# Tuning a minibinder against a DUF507 protein

The target was a DUF507 family protein from an Acidobacteriota bacterium: MRLPPPLIELISRRALQSLAARGIITSDHPERTAERVARLISADLSMEDAITEEARLLLAEHQEQIRGMDLEYHQLLARAKGQIAQRRGYLLSTGPGKLSREKLHDLAGKIFDLLLEDTDVEYFVKDQELRNQLLRALETELAKDTAREARARQKVLNIKRRIPEDSPEFHALFQQFYRELLDKEG

The starting design was a 70-residue minibinder: SNNMTLEQVQELLPIVYKLIEKYRKKKAKAKEEGGDEDEIEFIAFIIHILEQLFYELIYIEIDIKLEQQQ

In silico complex, binder last:
């Protein structure tokens, strides 16, 4: 899944807290509201994982021939995912890693619909403004995560042994430091 | 737009693949025998075109299969 579950939980909580601190929303049960938002994001991003697996199954019939070619499997996979997503009306995020702005806009709309129907939640801005503020809150939290990744990377680079950036050891230490930084903010 | 049937695509895929294998063997033989660089480059271009055709047939097959799932 594009975002790890602990990050989804943090983003959901922090985005809603930011809007509440600015007087944009209130919730009678803020933790329950954040949990609902986190479940929505997780369910949406899990659809991409399911689409990827279906694309792999469709390509599996030609695995030997594809393997024999100068390998463009990732391009074939990306095209197959696009075909499945299009037929299901699912918006794929473009590129590796985090979420595209178009995908965040789509998620912000879905979160807005959830908040509109949530009896715990009141909002004090126009509908479109709440959608815009949700988008900006998500962008802010993902920018904070980019900074968190940069801090974790710098911690590995500061190790005396000078671990090569393309090594499995670098990746393992990066994930360890990143997880520590993420847990401190939880 | 796609006017091909699933059977037509599945018939063409192994034919295109066999052509790719044929030209790969021709390329390898030309290199082993110290063949003309222009000839080797032309064979590589043919292989590239055939590989692109194979990929397009896969995309068409996928689209047909997804349509049949509806």
């Amino acid at each position: 899944m594009r975002l790890p579950p602990p990050l989804i939980e943090l983003i959901s909580r922090r985005a809603l807290q930011s809007l509440a601190a600015r007087g944009i929303i209130t919730s009678d049960h803020p933790e329950r509201t954040a949990e609902r938002v986190a479940r929505l994001i997780s369910a949406d991003l899990s659809m991409e994982d399911a689409i990827t697996e279906e694309a792999r199954l469709l390509l599996a019939e030609h695995q030997e021939q594809i393997r024999g070619m100068d390998l463009e499997y990732h391009q074939l996979l990306a095209r197959a995912k696009g075909q499945i997503a299009q037929r299901r009306g699912y918006l794929l995020s473009t590129g590796p890693g985090k979420l595209s702005r178009e995908k965040l806009h789509d998620l912000a709309g879905k979160i807005f619909d959830l908040l509109l129907e949530d009896t715990d939640v009141e909002y004090f801005v126009k509908d479109q403004e709440l959608r815009n503020q949700l988008l900006r809150a998500l962008e802010t939290e993902l920018a904070k995560d980019t900074a968190r990744e940069a801090r974790a990377r710098q911690k590995v680079l500061n190790i005396k042994r000078r671990i090569p950036e393309d090594s499995p050891e670098f990746h393992a230490l990066f994930q360890q430091f990143y997880r520590e930084l993420l847990d401190k903010e939880g | 737009s796609n006017n091909m049937t699933l059977e037509q695509v599945q018939e063409l895929l192994p034919i295109v693949y066999k052509l790719i294998e044929k030209y790969r063997k021709k390329k390898a033989k030309a290199k082993e025998e110290g063949g003309d660089e222009d000839e080797i480059e032309f064979i590589a271009f043919i292989i590239h075109i055939l590989e692109q055709l194979f990929y397009e047939l896969i995309y068409i097959e996928i689209d047909i299969k997804l349509e049949q799932q509806q």

Its second helix made most of the contacts. Binder F54 and Y55 lay against target M69, I58 against target H62 and I66, and Y59 against target L76 and R79. Further along, binder I62 and L66 touched target Q83, and D63 formed a salt bridge with target R87. From the first helix, Y17 reached target Q65 and M69, while R24 hydrogen-bonded to the backbone of target G68.

Every structure and binding effect here was computed, and none was measured. All substitutions were in the binder, and each mutant was built on and compared with the current lead, the best design up to then.

1. With Y to H at position 17 and I to E at position 58, predicted affinity fell sharply. The model could not place this mutant reliably. Putting a charge where isoleucine had met target H62 and I66 may have been costly, though shrinking the ring beside target Q65 and M69 could also have hurt.

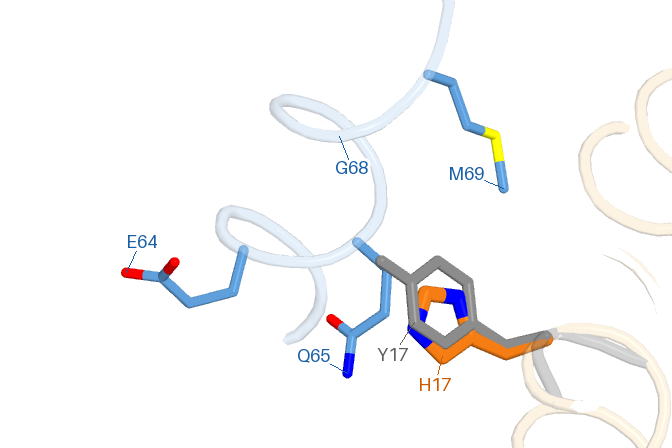
Y to H at position 17, laid onto the starting pose near target Q65 and M69, with the old side chain gray, the new one orange and target residues blue. The close-ups each come from a single predicted structure, whose polar contacts are dashed; only those that persist from model to model count as bonds in the text.

2. Y to W at position 55 and D to E at position 63 weakened predicted binding. The tryptophan kept target L76 and reached L71 and Q75, but left M69. The glutamate preserved the salt bridge to target R87. Losing the methionine contact may have mattered more than the new contacts did.

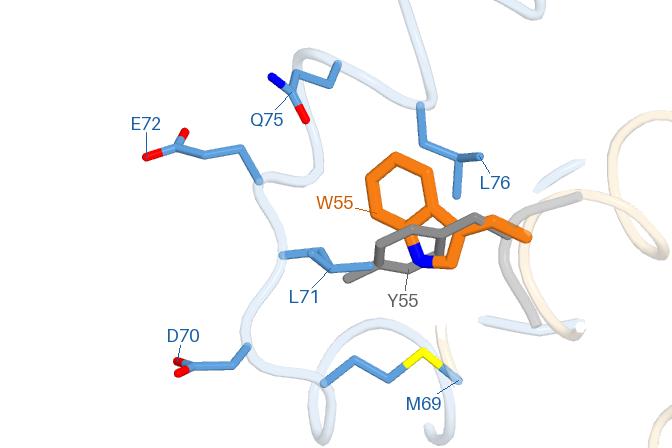
Y to W at position 55, with target M69, L71, Q75 and L76.

3. A mutant with Y to L at position 55 and E to F at position 61 was far less likely to bind, by the model. No dependable pose emerged. Binder E61 had sat near the like-charged target E61, but had also hydrogen-bonded to target H62, which phenylalanine cannot do. Neither substitution could be singled out.

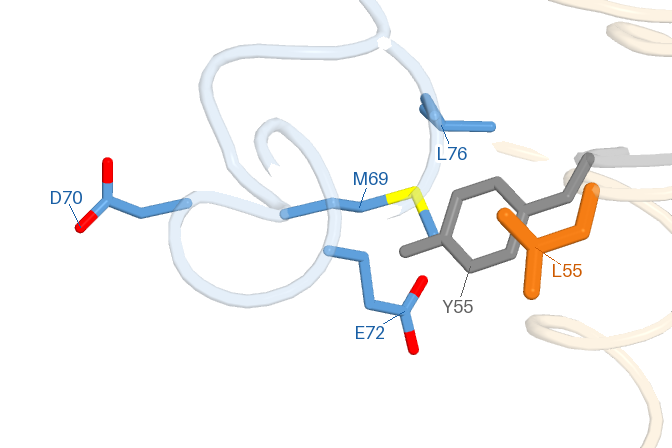
Y to L at position 55, beside target M69 and L76.

4. Predicted affinity fell with D to S at position 63, L to A at position 66 and E to S at position 67. Both serines hydrogen-bonded to target R87, but the salt bridge was gone, and the alanine did not reach target Q83. Small neutral groups were probably a poor trade beside that arginine.

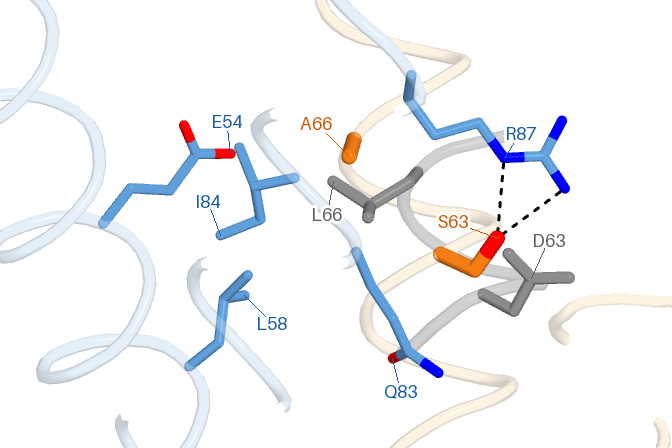
L to A at position 66 and D to S at position 63, near target Q83, I84 and R87.

5. I to V at position 58 and Y to F at position 59 made predicted binding much stronger. The valine kept target H62 but let go of I66. The phenylalanine retained target L76, R79 and a backbone hydrogen bond with Q83, and now also nestled against A80 and Q83. Without its hydroxyl, the ring may have fitted this surface more closely. Binder E56 also gained a salt bridge to target R79. This became the current lead.

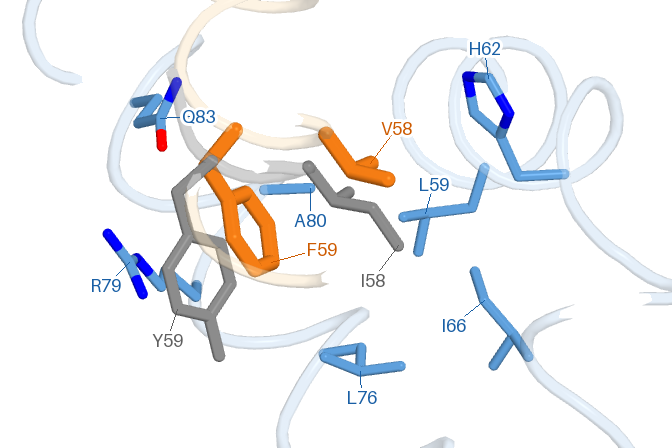
Y to F at position 59 and I to V at position 58, among target H62, I66, L76, R79, A80 and Q83.

6. Y to W at position 17, paired with F to Y at position 59, brought a steep fall in predicted affinity. The tryptophan touched target Q65 and M69 as before. The restored tyrosine no longer rested on target A80 and Q83, again suggesting that its hydroxyl fitted poorly.

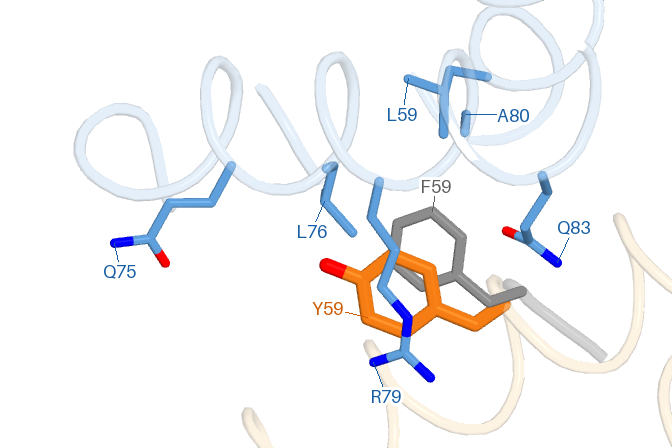
F to Y at position 59, with target L76, R79, A80 and Q83.

7. Predicted binding was weaker with Y to W at position 17 and F to Y at position 54. Both rings kept target Q65 and M69, and the tyrosine added a hydrogen bond to target H62, so the contacts did not explain the loss. Mutant 6 shared the tryptophan and fared worse still, which pointed to position 59 as less tolerant of a hydroxyl than position 54.

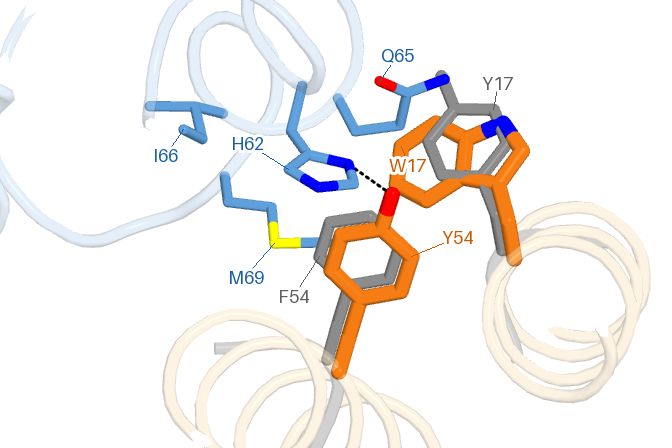
F to Y at position 54 and Y to W at position 17, near target H62, Q65 and M69.

8. F to L at position 59, E to L at position 61 and E to L at position 67 left the design less likely to bind, by the model. Binder L59 kept the ring's partners, and L67 leaned on target R87. Binder L61 only grazed target H62. The lost hydrogen bond there, or the smaller surface at position 59, may have outweighed any relief from charge repulsion.

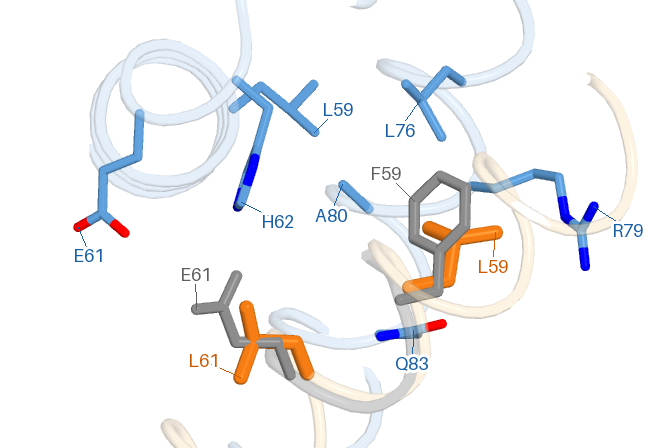
F to L at position 59 and E to L at position 61, with target H62, L76 and A80.

9. After F to N at position 59 and E to I at position 61, predicted affinity dropped a long way. The model found no convincing pose. A small polar amide was probably a poor match for target L76 and A80, and isoleucine could not hydrogen-bond to target H62.

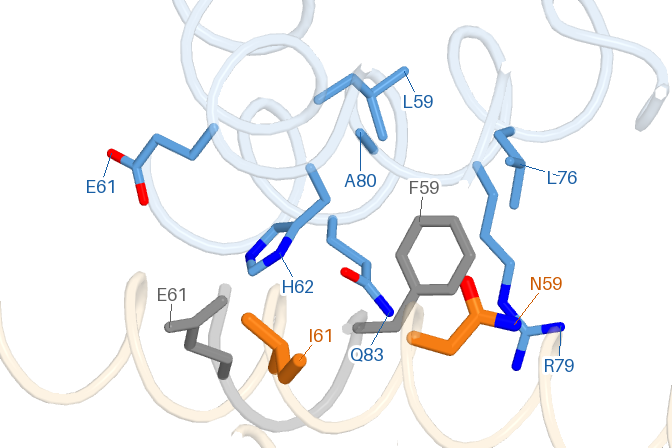
F to N at position 59 and E to I at position 61, near target H62, L76 and A80.

10. E to L at position 67 and Q to E at position 69 left predicted binding about the same. The leucine settled against target R87, while position 69 traded a hydrogen bond to target E54 for a like-charge encounter with it. These effects may have cancelled, or both been small. The current lead stayed.

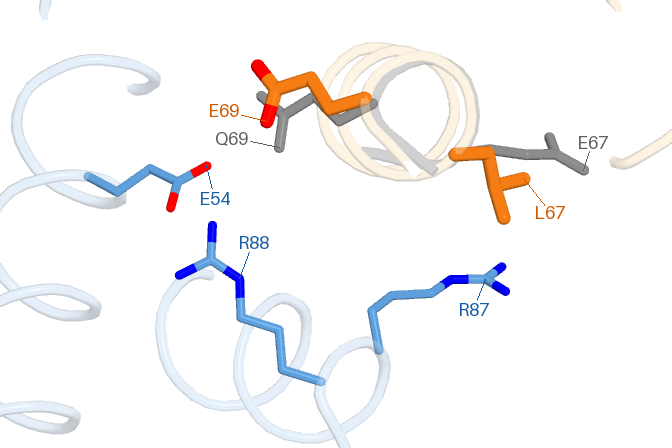
Q to E at position 69 and E to L at position 67, with target E54, R87 and R88.

11. Predicted affinity rose with N to H at position 2, Y to L at position 55 and L to D at position 66. Position 2 made no lasting target contact. Binder L55 kept target M69, L71 and L76, though it lost the tyrosine's hydrogen bond to the L71 backbone. Binder D66 left target Q83, stayed against I84 and R87, and formed a salt bridge with R88. That pairing plausibly offset its closeness to acidic target E54. Binder I62 also gained target L59 and I84. This became the current lead, and its leucine at position 55 cast suspicion on the position 61 substitution in mutant 3.

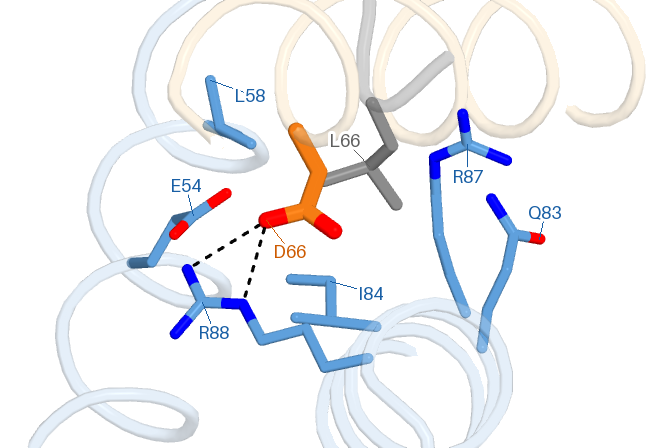
L to D at position 66, among target E54, I84, R87 and R88.

12. With D to W at position 66 and Q to L at position 70, the design was much less likely to bind, by the model. The tryptophan covered target E54, I84, R87 and R88 but could not form the salt bridge. Position 70 let go of target R88, and binder I62 lost target L59 and I84. Bulk seemed a poor replacement for charge here.

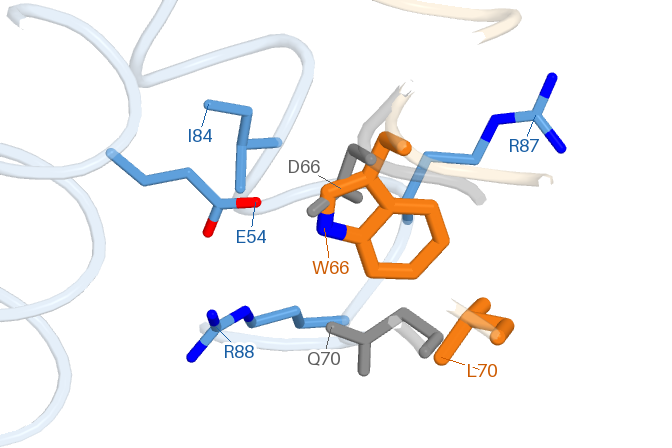
D to W at position 66 and Q to L at position 70, near target E54, I84, R87 and R88.

13. L to Y at position 13, R to L at position 24 and E to R at position 51 made predicted binding far weaker. The tyrosine gained a hydrogen bond to target H62, and binder R51 still touched target M69. However, position 24 lost its hydrogen bond to the target G68 backbone, binder L55 left target M69, and binder E56 parted from target R79. Any of these losses could have contributed.

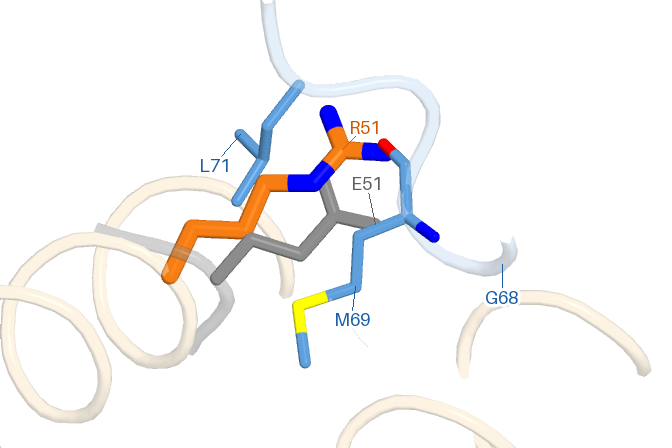
E to R at position 51, with target G68, M69 and L71.

14. Predicted affinity fell with E to A at position 32, L to Y at position 55 and E to D at position 67. Position 32 had no lasting target contact, and binder D67 kept a salt bridge to target R87. The tyrosine held target M69, L71 and L76 and added hydrogen bonds to the D70 and L71 backbone. Binder D63 lost a backbone hydrogen bond with target R87, but the contacts offered no clear explanation.

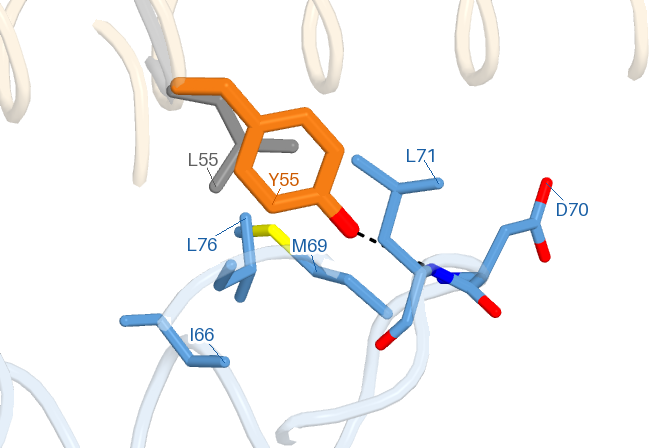
L to Y at position 55, near target M69, D70, L71 and L76.

15. L to R at position 55 and E to A at position 61 gave much weaker predicted binding. The model could not settle on a pose. Arginine would have brought a charge to the greasy patch of target M69, L71 and L76, and alanine removed the group that hydrogen-bonded to target H62.

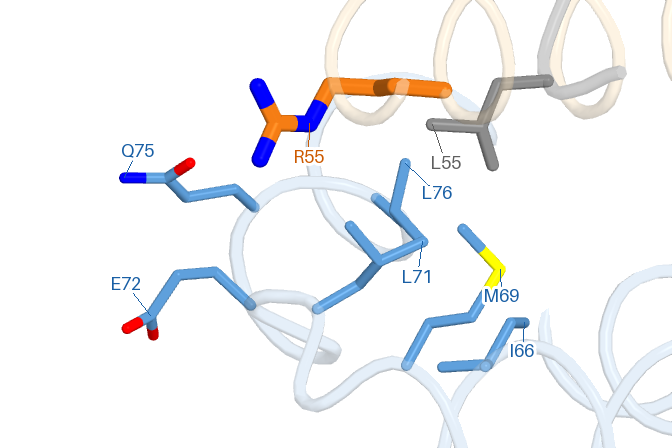
L to R at position 55, beside target M69, L71 and L76.

The best design overall was mutant 11: SHNMTLEQVQELLPIVYKLIEKYRKKKAKAKEEGGDEDEIEFIAFIIHILEQLFLELVFIEIDIKDEQQQ

It carried V58 and F59 from mutant 5, plus H2, L55 and D66. Its modelled interface was confident, and its predicted binding was far stronger than the starting design's.

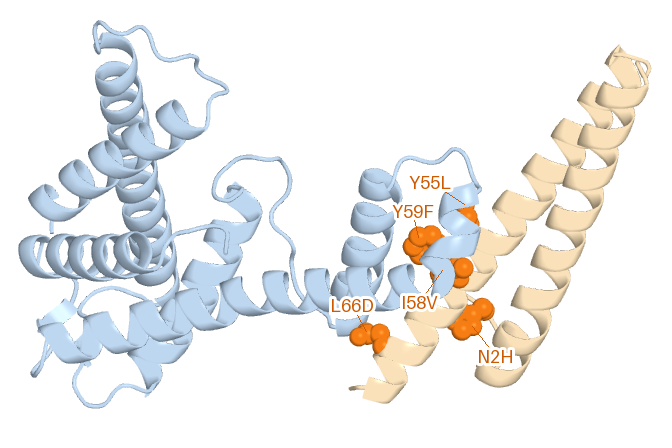
The final complex, with the target pale blue, the binder pale orange and side chains that differ from the start as orange spheres.

Substitutions always came in groups, so preferences at single positions remained inferences. The predictions favored a nonpolar core on the binder's second helix: F54 against target Q65 and M69, L55 against M69, L71 and L76, V58 against H62, F59 against L76 and A80, and I62 against L58, L59 and I84.

Around that core, they favored acidic binder residues facing the target's arginines, with E56 at R79, D63 at R87 and D66 at R88. Binder R24 also appeared worth keeping, as did binder E61 despite its like-charged neighbor, since every mutant that replaced it lost predicted affinity. The choices to avoid appeared to be charge at positions 55 and 58, a polar group at 59, and tryptophan at 17, 55 or 66.